Tuning a nanobody against a plant DUF7803 protein

A tryptophan on one of the target's helices is the landmark of this binding site, which otherwise consists of leucine-rich helical surfaces, scattered charges and a proline-rich loop. The target is a DUF7803 domain-containing protein from land plants, and the binder is a nanobody. Nothing here is measured in the lab: both the structures and the effects on binding are computational predictions.

Target sequence: MEETILVGDDLMLGPPSPLIPPDIASHVLEGVELCDGILKKLFLCLQINDIEPFCQDEIALYRRCAENRDKELRQRIEESERKLGQLMPEKDAKERATQLQSEVTLLERRLVLASGMQGMEGFRQRWSLHGCLQDTKKRLEALEQGVEKRKPDDERIIQEPHSKKGWRLWQ

Starting nanobody: EVQLVESGGGLVQPGGSLRLSCVGSGRIFNVFFMGWYRQAPGQEPEFLARIFNDGVTHYADSVKGRFTISRDLAKSTVYLQMDYLKPEDTAVYYCNAAGAGIFFFAWGQGTQVTVSS

Modelled complex:
Amino acid sequence: MEETILVGDDLMLGPPSPLIPPDIASHVLEGVELCDGILKKLFLCLQINDIEPFCQDEIALYRRCAENRDKELRQRIEESERKLGQLMPEKDAKERATQLQSEVTLLERRLVLASGMQGMEGFRQRWSLHGCLQDTKKRLEALEQGVEKRKPDDERIIQEPHSKKGWRLWQ
Amino acid sequence: EVQLVESGGGLVQPGGSLRLSCVGSGRIFNVFFMGWYRQAPGQEPEFLARIFNDGVTHYADSVKGRFTISRDLAKSTVYLQMDYLKPEDTAVYYCNAAGAGIFFFAWGQGTQVTVSS
Repeated sequence: MEETILVGDDLMLGPPSPLIPPDIASHVLEGVELCDGILKKLFLCLQINDIEPFCQDEIALYRRCAENRDKELRQRIEESERKLGQLMPEKDAKERATQLQSEVTLLERRLVLASGMQGMEGFRQRWSLHGCLQDTKKRLEALEQGVEKRKPDDERIIQEPHSKKGWRLWQ
Repeated sequence: EVQLVESGGGLVQPGGSLRLSCVGSGRIFNVFFMGWYRQAPGQEPEFLARIFNDGVTHYADSVKGRFTISRDLAKSTVYLQMDYLKPEDTAVYYCNAAGAGIFFFAWGQGTQVTVSS
């Protein structure tokens, strides 16, 4: 008897879904395909068959939809970080970069500690941490790219009155 | 290893309220969202609400304003507060979790909600 139907593959086939940064989440998620129709079909198939082999077409459809969704999400996150680096006040951009660097360091430490964990649980932990690490590194890189392309704050204030508008997160 | 356990269903009069709970056990990693669906006899499942890993919520139009999804991360629990219940809300309510990669899709066995005089 199964109280919970679990669909997953113990073999790693790609990165985990990205963690959506809270301060940009409304923007990043707007209009993104969440695979609702495919999830419904998969749900119905698993209710009837109860065994993963009989629902492989539905699983493959969801896997592909979720991969495309996550690719779009990552692109939106990276673009958002780049714009933040370019447009937010320099002090705030530096603080954000420091926070992201601290997260990278923490994730690297957690990966080292997870190398001693055994079995499938250890494998899943390393998979999850590796995905988070790569995503956080890409966010930091995008933020720094934005910072490199900005004009000095005093020049922007003097020469571009719209600099007050540039701190708005997504208008 | 991973389980989703729903609770809080039951019989309630029209206009009443119920709060459903969905407790996740085991090690849940990189869940992208958790949410609620319902299924009435002879009908397809209907999405109700979801909460993303950042706390953002989405609702189906049919329940917007009457249902509220929330979470307690420390308890690995997602709630569905249902107010102003109507007979057409009668269904089995399912909790789910979804992710990607070695992606993780789970749903519980459901809890019955019956709205009747």

Residues are numbered sequentially along each chain, without an antibody numbering scheme. In the starting model, all three binding loops (CDR1, CDR2 and CDR3) and part of the framework meet the target, with CDR3 reaching that tryptophan, Trp127. In each trial, a script makes one substitution in the parent sequence, meaning the best nanobody so far.

Trial 1. Phe105 to Glu changes a CDR3 residue that lies against the target's Val7, Leu39, Leu42 and Leu46 and pairs its backbone with that of Val7. Predicted affinity decreases sharply. The glutamate only grazes target Ile5 and Val7, and the nanobody shifts, losing contacts with target Tyr62, Glu121 and Ser128. A charge is probably too costly to bury among these leucines.

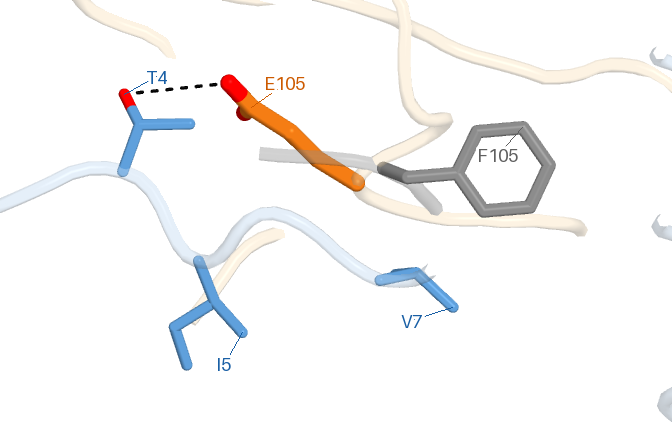
Phe105 to Glu beside target Thr4, Ile5 and Val7, with the old side chain in gray, the new one in orange and target residues in blue. Only one of the repeated predictions is pictured each time, with dashes for its possible hydrogen bonds; the description keeps to bonds found in a majority of the models.

Trial 2. Ala100 to Phe adds a ring in CDR3, where the alanine's backbone hydrogen bonds to target Ser17. The substitution is predicted to weaken binding greatly. No reliable binding arrangement emerges, so there are no new contacts to inspect, although a rigid ring may be hard to fit here.

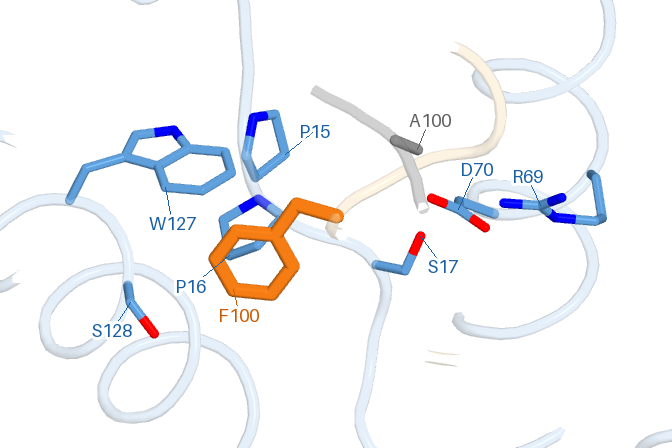
Ala100 to Phe, with target Pro16, Ser17, Asp70 and Trp127.

Trial 3. Phe103 to Ser replaces a CDR3 ring that only brushes target Val7 and Gly8. The variant underperforms in silico. Serine makes hydrogen bonds to target Gly8 and Asp9, but the nanobody sits in a different orientation. The phenylalanine may help shape the loop, and the new bonds apparently do not make up for its loss.

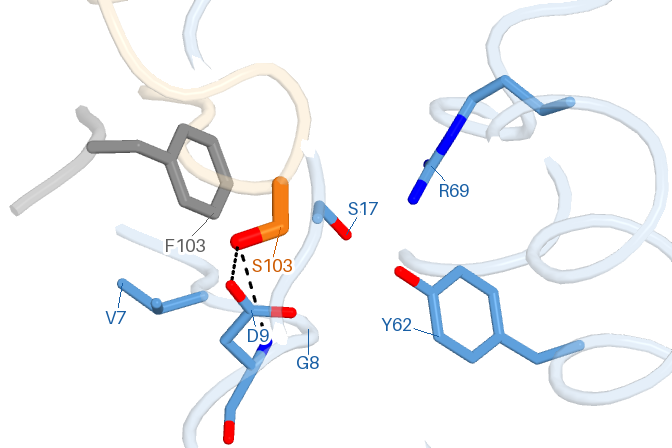
Phe103 to Ser, with target Val7, Gly8 and Asp9.

Trial 4. Asn53 to Asp alters a CDR2 residue that touches target Leu19 and hydrogen bonds to the backbone on either side, at Pro18 and Ile20. Predicted affinity decreases. The nanobody docks differently, and the aspartate finds no lasting partner. A likely reason is that asparagine's amide can donate hydrogen bonds to backbone carbonyls, which a carboxylate cannot.

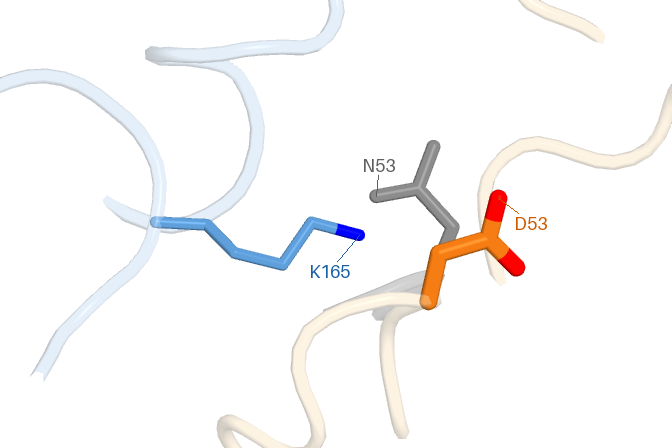
Asn53 to Asp, with target Lys165.

Trial 5. Phe104 to Ile puts a branched side chain in place of a CDR3 ring that has only faint contact with target Val7. This variant underperforms by a wide margin in silico, and it cannot be placed on the target with confidence. The old contact does not explain so large a loss, though a role in supporting the loop is possible.

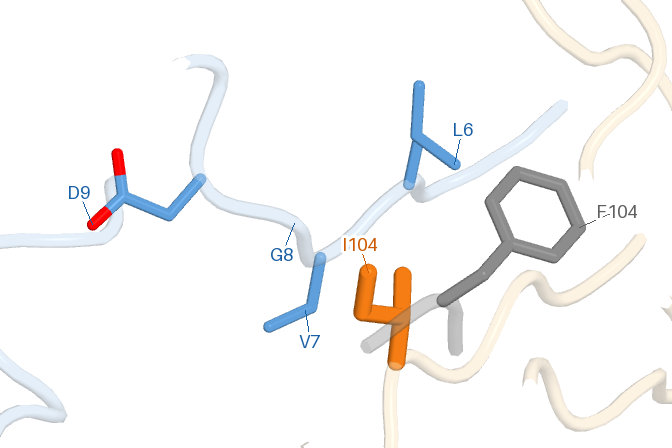
Phe104 to Ile, with target Leu6, Val7, Gly8 and Asp9.

Trial 6. Ile102 to Leu moves the branch point of a CDR3 side chain resting on target Met12 and Trp127. It is predicted to weaken binding substantially. The leucine ends up against target Ile20 in a different binding mode. Since the two residues are similarly hydrophobic, this version of the loop may be sensitive to small changes in shape.

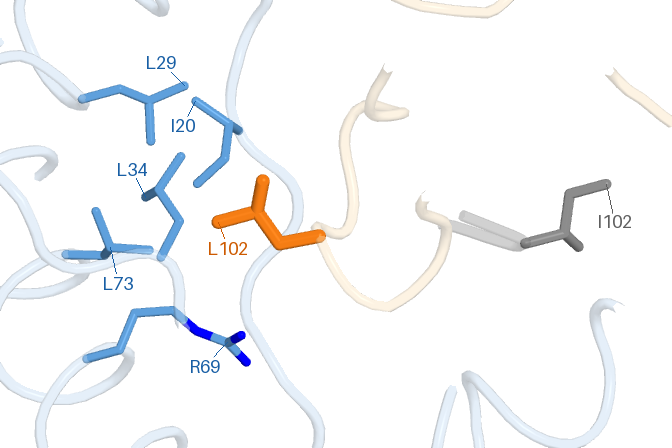
Ile102 to Leu, with target Ile20, Leu29 and Leu34.

Trial 7. Ala100 to Gly removes a methyl group from the CDR3 residue whose backbone bonds to target Ser17. Predicted affinity increases, and Gly100 enters the parent sequence. The Ser17 bond survives, while nanobody Asn30 lets go of target Ser128 and nanobody Gln109 no longer rests on target Glu3. These contacts do not account for the gain, but glycine's backbone freedom might let the loop settle more comfortably.

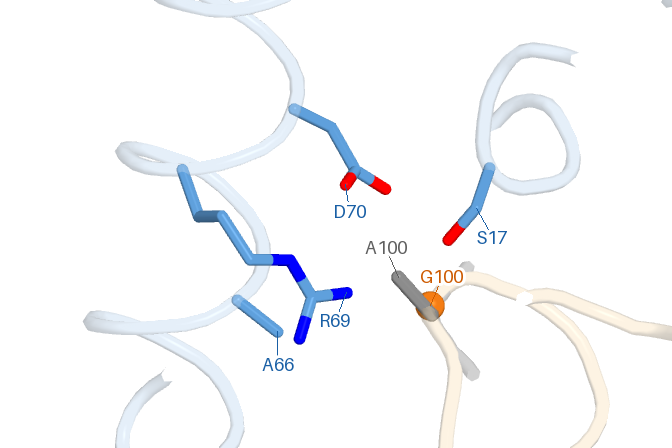
Ala100 to Gly, with target Ser17, Ala66, Arg69 and Asp70.

Trial 8. Phe105 to Pro exchanges a CDR3 ring that now touches target Ile5, Leu42 and Leu46. The variant outperforms the parent sequence in silico, and Pro105 is carried forward. With the nanobody shifted, proline nestles against target Leu39, Leu42 and Tyr62. Nanobody Phe32 also reaches target Leu29, while nanobody Arg27 loses its packing against target Arg124. Unlike glutamate, proline keeps this patch nonpolar, and it may also stiffen the loop in a useful shape.

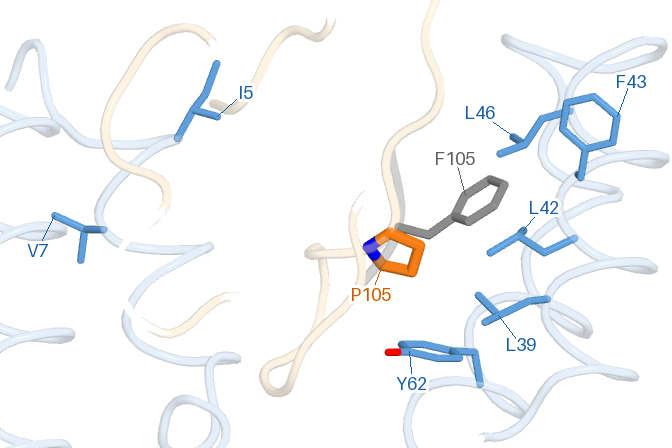
Phe105 to Pro, with target Leu39, Leu42, Leu46 and Tyr62.

Trial 9. Phe32 to Asp changes a CDR1 residue surrounded by target Ser17, Ile20, Leu29, Leu34, Arg69 and Leu73. Predicted affinity decreases steeply, and the modelled complex is too uncertain to interpret. Despite the nearby arginine, the pocket is mostly hydrophobic, so a short, charged side chain probably leaves it poorly filled.

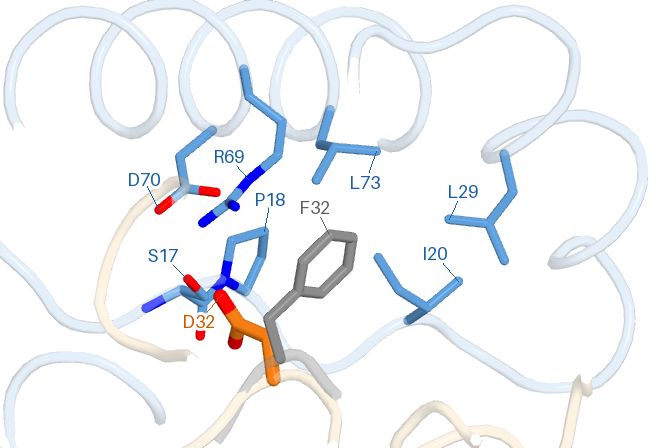
Phe32 to Asp, with target Ile20, Leu29, Arg69 and Leu73.

Trial 10. Ala98 to Leu enlarges a residue at the base of CDR3 that touches target Leu39. The change is predicted to weaken binding considerably. Leucine touches the same partner, but contacts disappear between nanobody Phe32, Phe33 and Asn53 and target Leu29, Leu39 and Pro18, respectively. The extra bulk seems to prop the neighboring loops away from the surface.

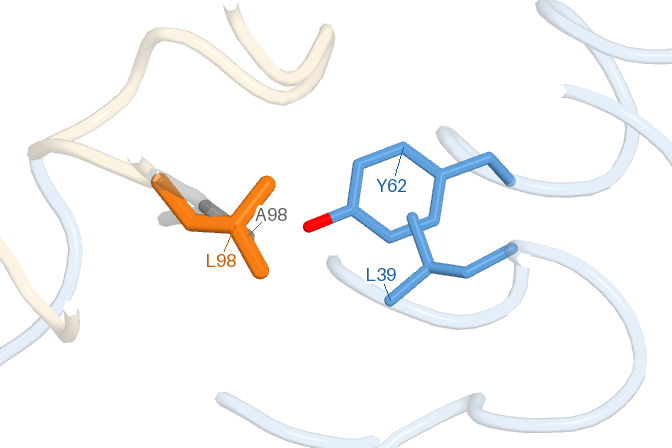
Ala98 to Leu, with target Leu39 and Tyr62.

Trial 11. Phe32 to Val offers a smaller nonpolar side chain to the pocket lined by target Ile20, Leu29, Leu34 and Leu73. In silico, it underperforms severely. The nanobody adopts another orientation, in which valine merely skims target Ala25. Taken with the aspartate result, this suggests that the pocket needs the ring's size and shape as well as its hydrophobicity.

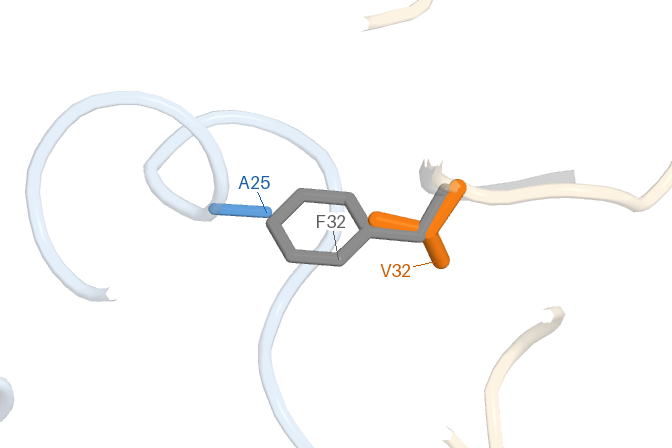
Phe32 to Val, with target Ala25.

Trial 12. Asp54 to Gly removes a CDR2 side chain lying against target Ile20. This is predicted to strengthen binding, so Gly54 joins the parent sequence. Glycine makes only light contact with target Leu19, Ile20 and Pro22. Elsewhere, nanobody Glu44 and Val56 gain packing against target Lys40 and Ala25, while nanobody Phe33 and Arg50 lose theirs against target Leu39 and Leu34. The benefit plausibly comes from taking a charge away from a nonpolar loop.

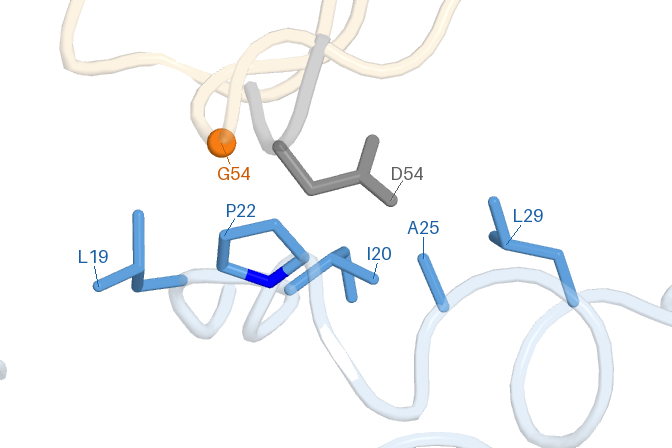
Asp54 to Gly, with target Leu19, Ile20, Pro22 and Ala25.

Trial 13. Ile102 to Leu comes up again in the updated parent sequence, where isoleucine still rests on target Met12 and Trp127. Predicted affinity is essentially unchanged, and isoleucine stays. This time leucine remains at the tryptophan and also meets target Leu13 and Phe123. The contrast with trial 6 suggests that the substitutions adopted since then make the interface more tolerant, though none can be singled out.

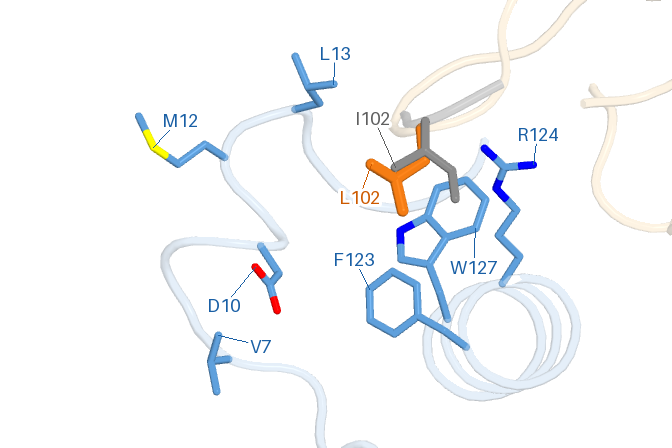
Ile102 to Leu, with target Met12, Leu13, Phe123 and Trp127.

Trial 14. Gly100 to Arg adds a long, charged side chain where the CDR3 backbone bonds to target Ser17. The variant roughly matches the parent sequence in silico and is not adopted. Arginine lies along target Pro16, Ser17 and Glu67, hydrogen bonds to the backbone of target Leu13 and forms a salt bridge with target Asp70. Lost packing by nanobody Phe32 and Trp107 may offset these gains. Size alone therefore cannot explain trial 2, and a flexible, polar side chain probably finds room where a stiff ring does not, although the parent sequence also differs.

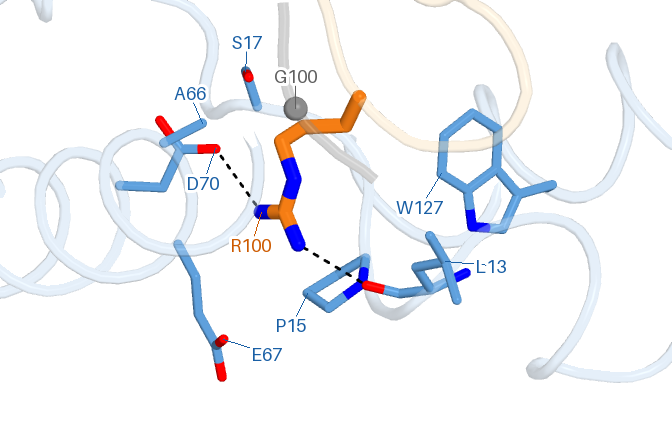
Gly100 to Arg, with target Leu13, Ser17, Glu67 and Asp70.

Trial 15. Gly54 to Thr places a small, neutral side chain where CDR2 lightly touches target Leu19, Ile20 and Pro22. Predicted affinity holds about level, and glycine is retained. Threonine fits against those residues and hydrogen bonds to the Ile20 backbone. Among other changes, nanobody Tyr37 gains a hydrogen bond to target Asp36, while nanobody Glu44 loses its packing against target Lys40. The tie supports the idea that shedding aspartate's charge matters more here than adding contacts.

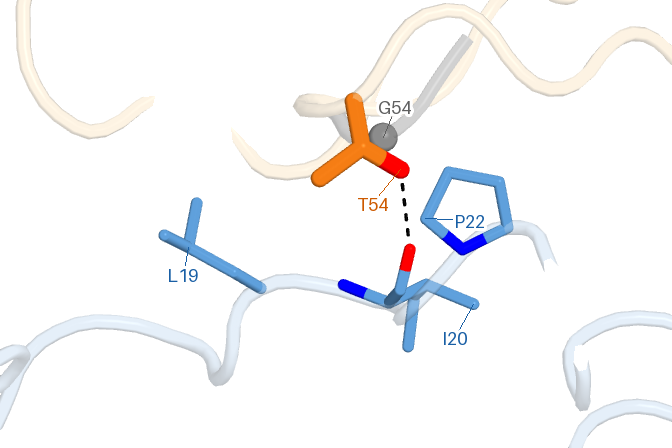
Gly54 to Thr, with target Leu19, Ile20 and Pro22.

The best design combines Asp54 to Gly, Ala100 to Gly and Phe105 to Pro. It far outperforms the starting nanobody in silico, and its interface is predicted with confidence.

Final nanobody: EVQLVESGGGLVQPGGSLRLSCVGSGRIFNVFFMGWYRQAPGQEPEFLARIFNGGVTHYADSVKGRFTISRDLAKSTVYLQMDYLKPEDTAVYYCNAAGGGIFFPAWGQGTQVTVSS

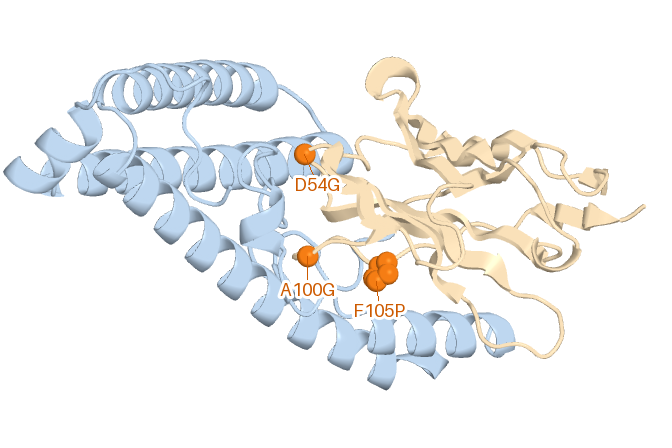
The final complex, with the target in pale blue, the nanobody in pale orange and its substituted positions 54, 100 and 105 as orange spheres.

Against this target, the predictions favor well-fitted hydrophobic contacts: an aromatic ring at nanobody position 32 for the pocket around target Ile20 and Leu73, a small residue at 98 beside target Leu39, and a nonpolar one at 105, where proline does best of those tried. Position 102 suits an aliphatic side chain against target Trp127, with isoleucine the safer choice. The nanobody's Phe103 and Phe104 are worth keeping, and the latter meets target Ile59 and Arg63 in the final model. Its Phe52, Tyr94 and Trp107 add further packing, and its Glu44 and Arg50 form salt bridges with target Lys40 and Asp36, though no trial varies these positions.

Along the target's proline-rich loop, the predictions favor a hydrogen bond donor at nanobody position 53, a small uncharged residue at 54 and glycine at 100, where arginine is also tolerated. They disfavor acidic side chains at 32, 53, 54 and 105, a smaller hydrophobe at 32, extra bulk at 98 and phenylalanine at 100.